Interviewer: The starting design is a nanobody against a WG repeat-containing protein from Bacillales.

Target: MKLYFQNEYLGEIQGASVEGMWMNGRIIPSKNMNRFKDFFAEIVNEESGFAEIDDKEGWLEEDNWFVVDKENGRRGICLPAIYHDGEINWRWR

Starting nanobody: QVQLVESGGALVQPGGSLRLSCAASGFRFKYSSMRWYRQAPGKEREWVAYIEWDNGDTSYEDSVKGRFTISRDDARNTVYLQMNSLKPEDTAVYYCAKLKEFPGRILVDSWGQGTQVTVSS

Co-folded model of the target and the binder:
């Protein structure tokens, strides 16, 4: 599975599994992930409010996030959680 | 641009009822779980009621269970809080919140401006 923001490739998701309504895996980031790393660090920080994020490029917009899978094609996701250790969690839209 | 506009706050007597509304725009309301929070004078803001976007599951803070009901109307992009059997300790500014959810965590994405509820004789 491959993570995208719009048409921008962000990395390959490995070891994807399902737990309830959540998909879980580990992401091998592409170079394009570098510009998102501070965003995702703030997203998963429980002491940070989303209202403080300047969202000029639509990073908080669910319609911009996708997972591409060879068997299932391009599928929309809600905003994923990505941790500094490479854990990724998402829900299908 | 996300906007959340609360309305329906008023001065009421103990035992009275109010219905709060929160009109939402600027995002995909259908895919957002929503909460009501409240903040009493001199206290921290606390959650009150929750509604899950996919299955409609609800939950409530213990002090309001059986008295308050959260609901949503996806066609009108609106979340409601029906408040019955109001008590003086329910006096607060009530906030609507758009959520972002992760496994084991709920974070607030955006806040409304709030609506004042005052329960006093």
């Amino acid at each position: 599975m491959k993570l995208y923001f719009q048409n921008e490739y962000l990395g390959e998701i490995q070891g994807a599994s399902v737990e309830g309504m959540w998909m879980n895996g580990r992401i091998i980031p592409s170079k394009n992930m570098n510009r998102f790393k501070d965003f995702f660090a703030e997203i998963v920080n429980e002491e940070s409010g989303f209202a403080e994020i300047d969202d000029k490029e639509g990073w908080l917009e669910e319609d911009n996030w996708f997972v591409v899978d060879k068997e299932n094609g391009r599928r929309g996701i809600c905003l994923p959680a990505i941790y500094h250790d490479g854990e990724i969690n998402w829900r299908w839209r | 641009q996300v906007q959340l506009v609360e309305s329906g706050g008023a001065l009421v007597q103990p035992g009275g009822s109010l219905r709060l509304s929160c009109a939402a725009s600027g995002f995909r309301f259908k895919y957002s779980s929503m909460r009501w929070y409240r903040q009493a004078p001199g206290k921290e803001r606390e959650w009150v009621a929750y509604i899950e976007w996919d299955n409609g599951d609800t939950s409530y803070e213990d002090s309001v269970k059986g008295r308050f009901t959260i609901s949503r109307d996806d066609a009108r992009n609106t979340v409601y809080l029906q408040m019955n059997s109001l008590k003086p300790e329910d006096t607060a500014v009530y906030y609507c919140a758009k959520l972002k959810e992760f496994p084991g965590r709920i974070l607030v994405d955006s806040w409304g401006q709030g609506t004042q509820v005052t329960v006093s004789s």

How does it sit?

Designer: The prediction cannot place it reliably. Every structure and outcome here reflects a model's computed picture of the interface, not a laboratory measurement. Residues are numbered sequentially along each chain, not by an antibody scheme. Each mutant is compared with the template, the best design so far.

Interviewer: What does threonine in place of Arg28, in the binder's CDR1 loop, do?

Designer: Predicted affinity is about unchanged, so the template stays. Thr28 hydrogen-bonds to target Glu61 and Asp63 and rests against the latter, but the start offers no dependable pose for comparison.

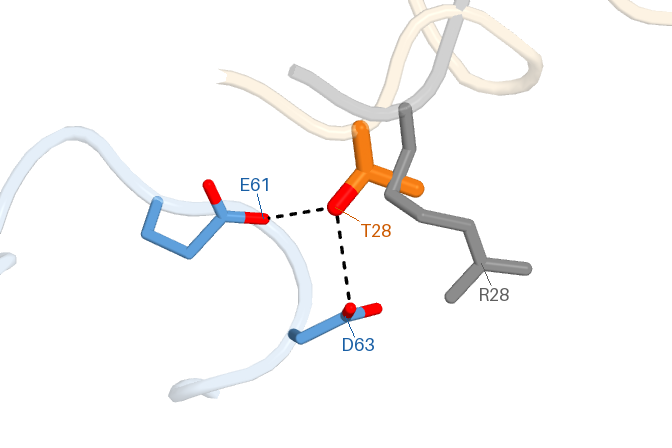
Threonine (orange) in place of Arg28 (gray), with target Glu61 and Asp63 in blue. The close-ups each come from a single predicted structure, whose polar contacts are dashed; the discussion ignores those that don't recur across predictions.

Interviewer: And tyrosine in place of Lys98, in CDR3?

Designer: Computed binding goes down. Neither version has a trustworthy placement, so contacts cannot explain why. Lys98 stays.

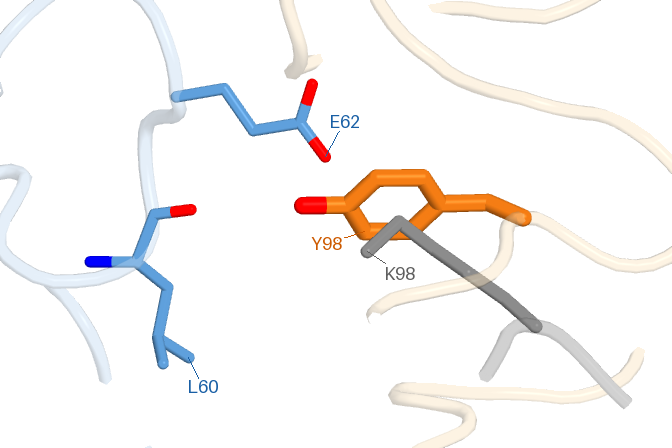
Tyrosine in place of Lys98, with target Leu60 and Glu62.

Interviewer: What about leucine in place of Asp109, also in CDR3?

Designer: That is predicted to stabilize the complex, and this mutant becomes the template. The nanobody now has a defined pose, with Leu109 against target Leu60. A hydrophobic neighbour probably suits leucine better than aspartate, whose charge is costly to shield from water.

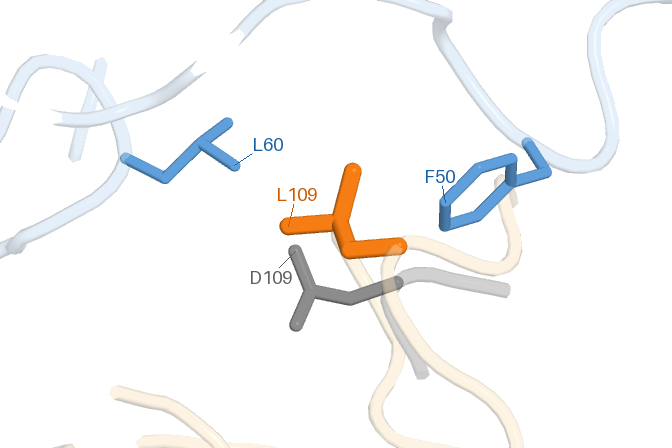
Leucine in place of Asp109, with target Phe50 and Leu60.

Interviewer: Suppose we have lysine in place of Glu52 in CDR2, plus threonine in place of Val108 in CDR3?

Designer: Predicted affinity decreases sharply. In the template, binder Glu52 forms a salt bridge with target Arg91, and Val108 grazes target Phe50. The mutant has no reliable pose. Lysine could repel Arg91, though this pair alone cannot separate the replacements.

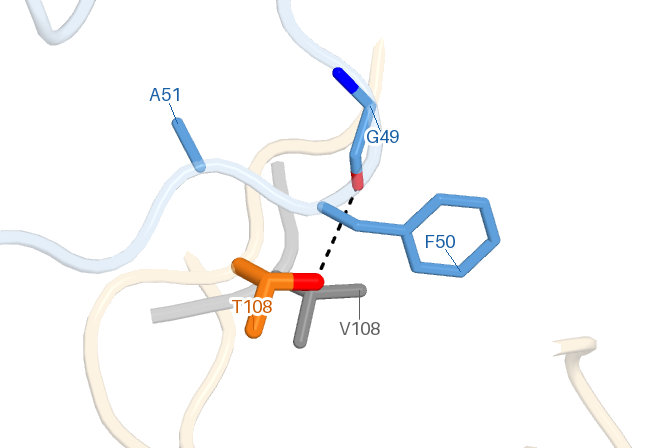
Threonine in place of Val108 in the double mutant, with target Gly49, Phe50 and Ala51.

Interviewer: Then threonine in place of Val108 by itself?

Designer: It is a poorer predicted binder, though less drastically so, suggesting that Lys52 adds harm of its own. The placement again becomes uncertain. Threonine resembles valine in shape, but its hydroxyl may be unwelcome beside target Phe50.

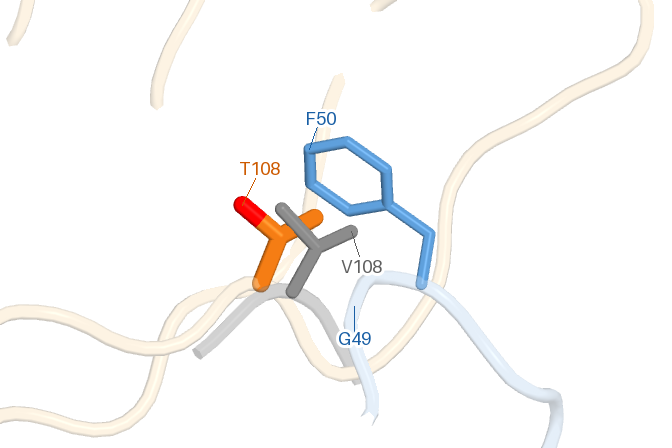
Threonine in place of Val108, with target Gly49 and Phe50.

Interviewer: How about glutamate in place of Asp54 in CDR2, with glutamine in place of Val108?

Designer: Together they are predicted to diminish binding greatly, leaving the pose unresolved. Asp54 normally pairs with target Arg91. Glutamate keeps the charge but lengthens the reach, while glutamine brings polarity near target Phe50. Either could be responsible.

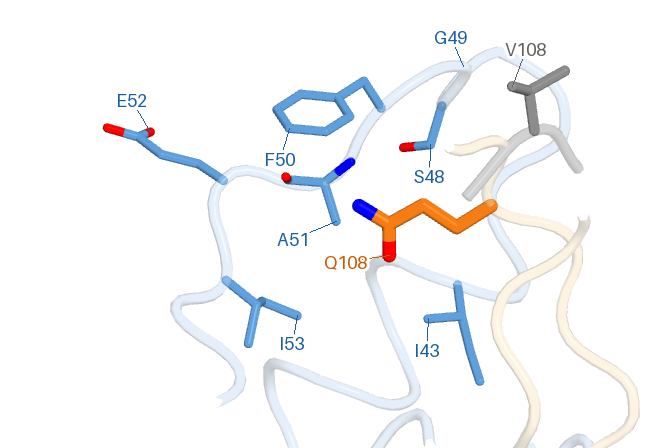
Glutamine in place of Val108, overlaid on the template's pose, with target residues including Ile43, Gly49 and Phe50.

Interviewer: In CDR1, what follows from tyrosine in place of Gly26 and arginine in place of Tyr31?

Designer: Computed binding goes down steeply, and no clear pose remains. Gly26 only brushes target Glu61, whereas Tyr31 lies against target Glu62 and Arg93. Losing that ring may matter, as may losing glycine's flexibility, but their effects are entangled.

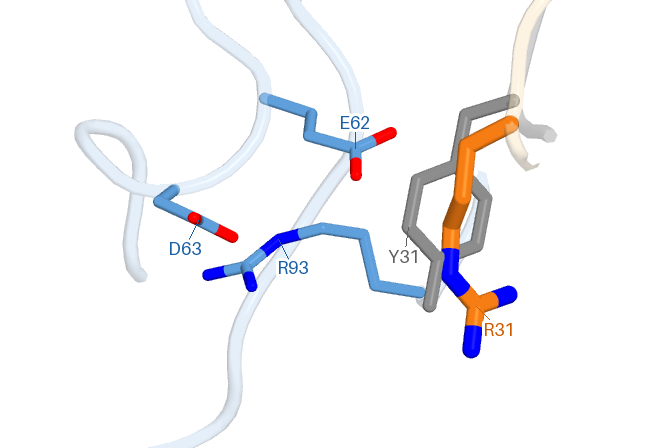
Arginine in place of Tyr31, with target Glu62, Asp63 and Arg93.

Interviewer: And asparagine in place of Phe27 in CDR1, with tryptophan in place of Lys100 in CDR3?

Designer: Predicted affinity holds about level, so neither is kept. Asn27 turns a faint contact with target Glu61 into a hydrogen bond. Trp100 gives up lysine's salt bridge to target Glu62, keeps the hydrogen bond to Leu79's backbone, and extends the packing from Leu79 to Ile43, Val44, Pro80 and Ala81. Among other shifts, binder Ser32 gains a hydrogen bond to target Glu62, and Arg28 loses target Asp63. The gains and losses plausibly cancel.

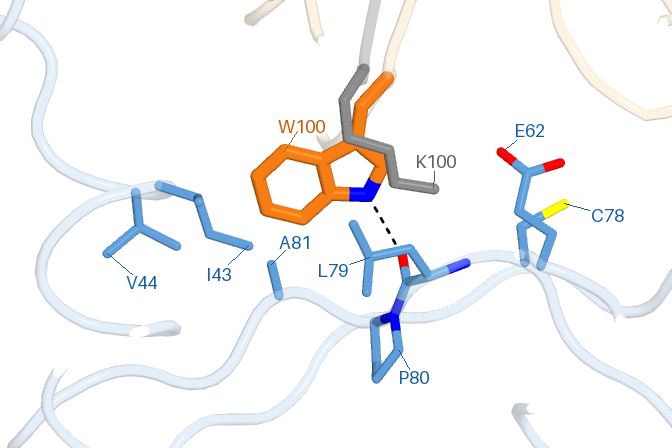
Tryptophan in place of Lys100, with target Ile43, Val44, Glu62 and Cys78 through Ala81.

Interviewer: What does phenylalanine in place of Tyr31 do?

Designer: Computed binding hardly moves, and the template keeps tyrosine. Both rings lie against target Glu62 and Arg93, so the hydroxyl appears dispensable. Binder Arg105 also picks up a contact with target Asn45, without evident benefit.

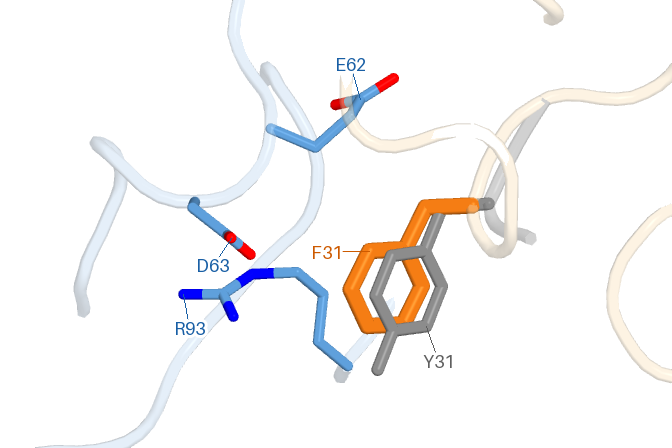
Phenylalanine in place of Tyr31, with target Glu62, Asp63 and Arg93.

Interviewer: And aspartate in place of Leu107, in CDR3?

Designer: It is predicted to destabilize the complex severely. Leu107 nestles against target Ile43, while the mutant cannot be placed with confidence. A short, charged side chain is probably a poor partner for that hydrophobic surface.

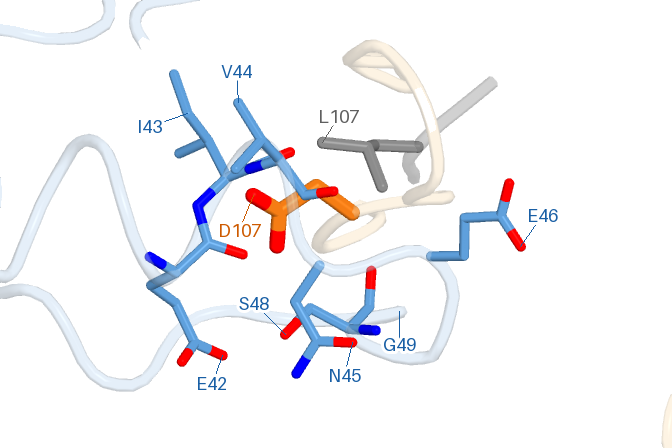
Aspartate in place of Leu107, overlaid on the template's pose, with target Glu42 through Glu46, Ser48 and Gly49.

Interviewer: What about proline in place of Glu101 with leucine in place of Phe102, both in CDR3?

Designer: This is a far poorer predicted binder, with an uncertain pose. Glu101 scarcely reaches target Trp22, but Phe102 covers target Ile43, Pro80 and Ala81. Proline might distort the loop, or leucine might fill that patch less well.

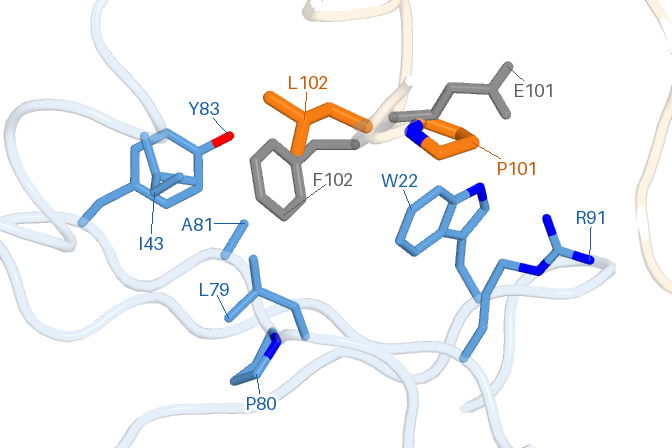
Proline in place of Glu101 and leucine in place of Phe102, with target residues including Trp22, Ile43, Pro80 and Ala81.

Interviewer: Back in CDR2, how does isoleucine in place of Glu52 fare?

Designer: Predicted affinity decreases, and the placement becomes doubtful. Isoleucine cannot reproduce glutamate's salt bridge to target Arg91, which is the likely cost.

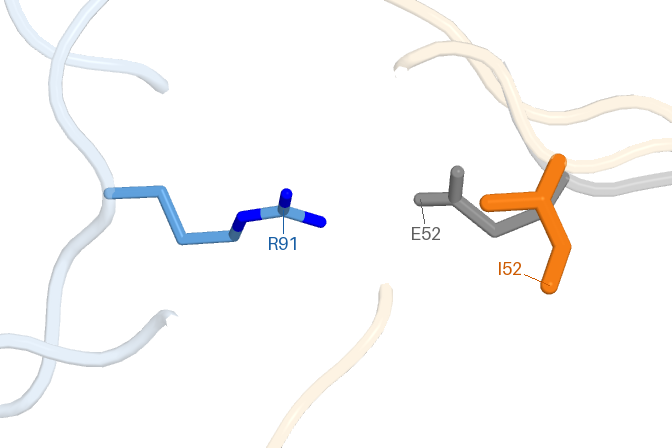
Isoleucine in place of Glu52, with target Arg91.

Interviewer: And lysine in place of Leu109?

Designer: Computed binding goes down a long way. Leucine's contact with target Leu60 gives way to an unresolved pose. With both aspartate and lysine faring worse than leucine, this position seems to favor a hydrophobic side chain over either charge.

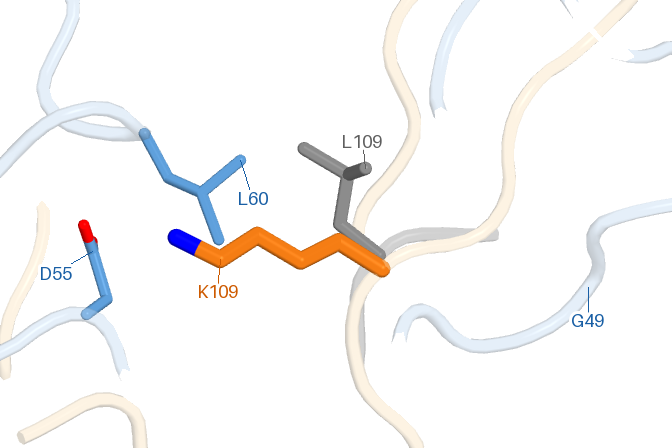
Lysine in place of Leu109, overlaid on the template's pose, with target Gly49, Asp55 and Leu60.

Interviewer: What happens with phenylalanine in place of Glu52?

Designer: That is predicted to diminish binding, again without a dependable pose. Like isoleucine, the ring lacks a negative charge to offer target Arg91, which supports the case for the salt bridge.

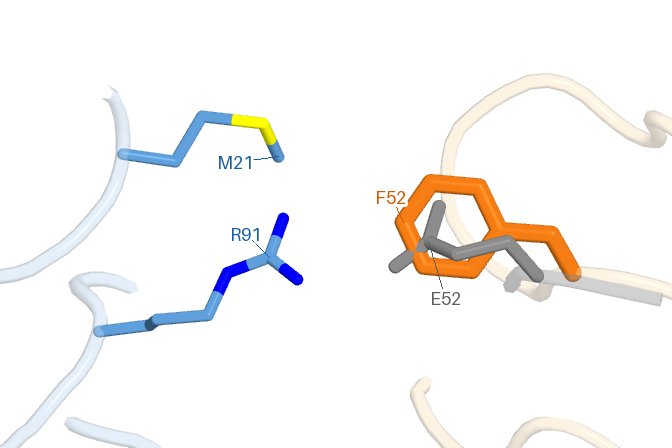
Phenylalanine in place of Glu52, with target Met21 and Arg91.

Interviewer: How about asparagine in place of Arg105, in CDR3?

Designer: The mutant is a poorer predicted binder. Arginine lies along target Val44 and Glu46, while the shorter asparagine retains only Glu46. Binder Lys100 also loses its salt bridge to target Glu62, and Phe102 trades target Pro80 for Val44. Arginine's reach may help seat the whole loop.

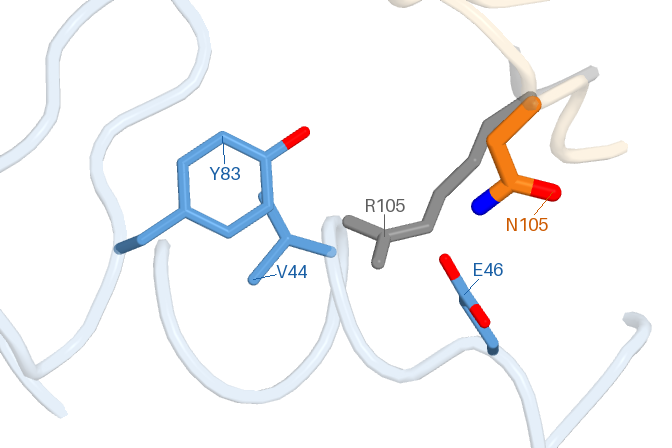
Asparagine in place of Arg105, with target Val44, Glu46 and Tyr83.

Interviewer: And next door, arginine in place of Gly104?

Designer: Predicted affinity increases greatly, making this the template. Glycine has no consistent target contact, whereas Arg104 leans on target Tyr83 and forms a salt bridge with Glu87. Binder Arg105 also gains contacts with target Ile43 and Asn45, and a hydrogen bond to Glu42's backbone. A long, positive side chain seems well matched to an aromatic ring beside an acid.

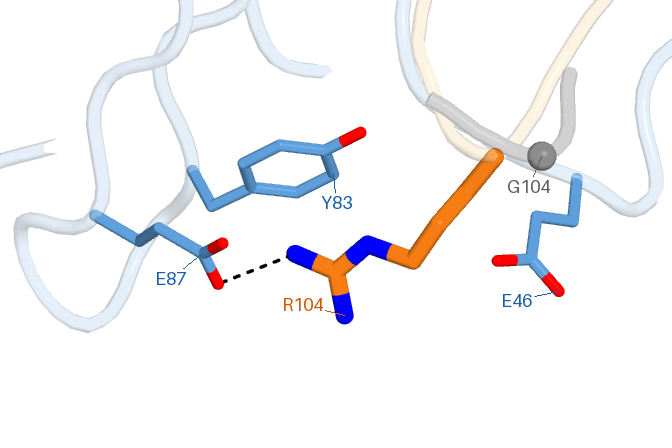
Arginine in place of Gly104, with target Glu46, Tyr83 and Glu87.

Interviewer: What about threonine in place of Arg28 again, now with glutamate in place of Ile106 in CDR3?

Designer: The pair is predicted to boost binding, and both enter the template. Thr28 exchanges arginine's salt bridge to target Asp63 for hydrogen bonds to Glu61 and Asp63, and binder Lys100 gains packing against target Glu62. Neither residue at 106 touches the target consistently. Since Thr28 alone makes little difference in the starting design, neither replacement can take sole credit.

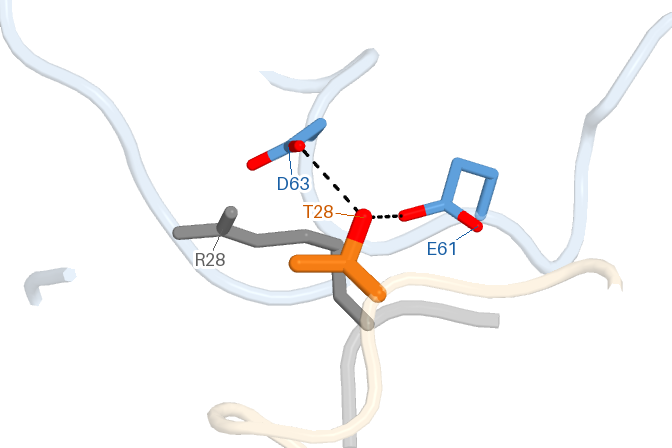
Threonine in place of Arg28 in the double mutant, with target Glu61 and Asp63.

Interviewer: What does serine in place of Phe102 do?

Designer: It is predicted to destabilize the complex greatly. In this template, the ring spans target Ile43, Val44, Leu79, Pro80 and Ala81. Serine instead hydrogen-bonds to target Tyr83, the pose shifts, and binder Lys98 takes over Lys100's salt bridge to target Glu62. The new contacts apparently cannot repay the lost hydrophobic cover.

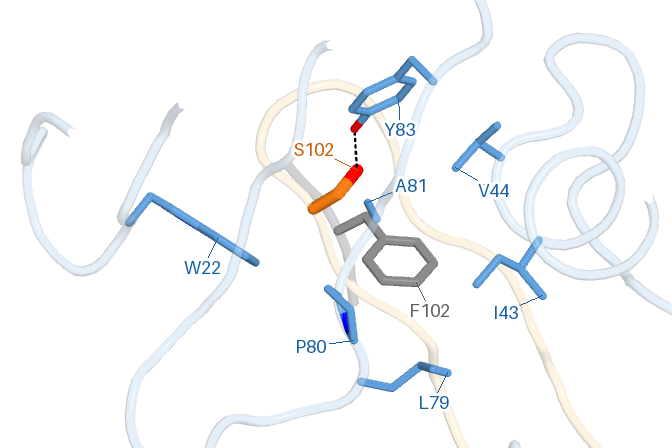
Serine in place of Phe102, with target Trp22, Ile43, Val44, Leu79 through Ala81, and Tyr83.

Interviewer: And threonine in place of Tyr31, with tyrosine in place of Phe102?

Designer: Computed binding goes down sharply. Thr31 keeps target Arg93 but loses Glu62 and Asp63. Tyr102 trades target Val44 for Trp22 and hydrogen-bonds to Leu79's backbone, a bond that binder Lys100 loses. Binder Val108 gains backbone hydrogen bonds to target Gly49 and Ala51, while Leu107 leaves target Phe50. The missing ring at 31, the added hydroxyl at 102, or both could be at fault.

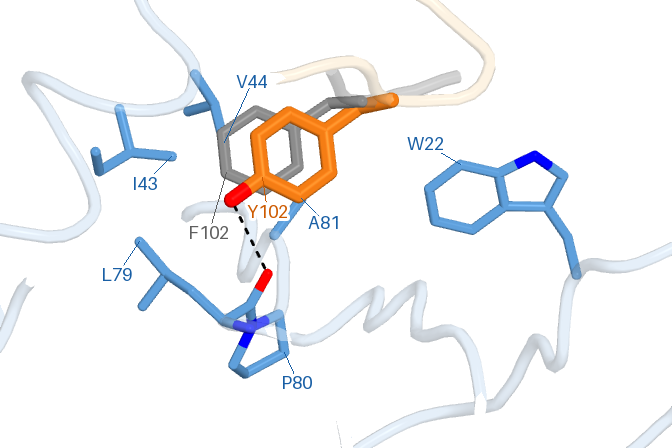
Tyrosine in place of Phe102, with target Trp22, Ile43, Val44 and Leu79 through Ala81.

Interviewer: Which design comes out best overall?

Designer: The one carrying Thr28, Arg104, Glu106 and Leu109. It is a far better predicted binder than the start, with a confidently modelled interface.

Its sequence: QVQLVESGGALVQPGGSLRLSCAASGFTFKYSSMRWYRQAPGKEREWVAYIEWDNGDTSYEDSVKGRFTISRDDARNTVYLQMNSLKPEDTAVYYCAKLKEFPRRELVLSWGQGTQVTVSS

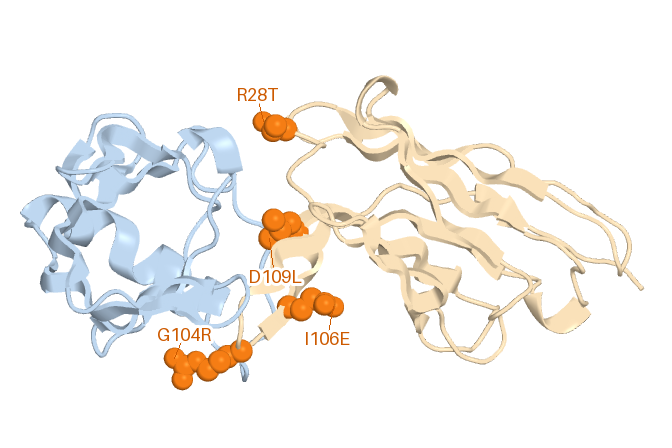
The whole complex, with the target pale blue, the binder pale orange and side chains that differ from the start as orange spheres.

Interviewer: So what does this target want from a binder?

Designer: The predictions favor a CDR3 that covers its hydrophobic surface: Phe102 on target Ile43, Val44 and Leu79 through Ala81, Leu107 on Ile43 and Phe50, and Leu109 on Phe50 and Leu60. Around these they favor long, positive side chains, with Arg104 reaching target Tyr83 and Glu87, and Arg105 following target Ile43 through Glu46. Lys100 pairs with target Glu62, though tryptophan is tolerated there alongside Asn27.

In CDR2, they favor acidic Glu52 and Asp54 facing target Arg91. In CDR1, either tyrosine or phenylalanine serves at 31, while Thr28 hydrogen-bonds to target Glu61 and Asp63, with a gain seen only alongside Glu106.

They disfavor charge at binder position 109, aspartate at 107, polar replacements at 108, losing the acid at 52, and shrinking the side chains at 102 or 105.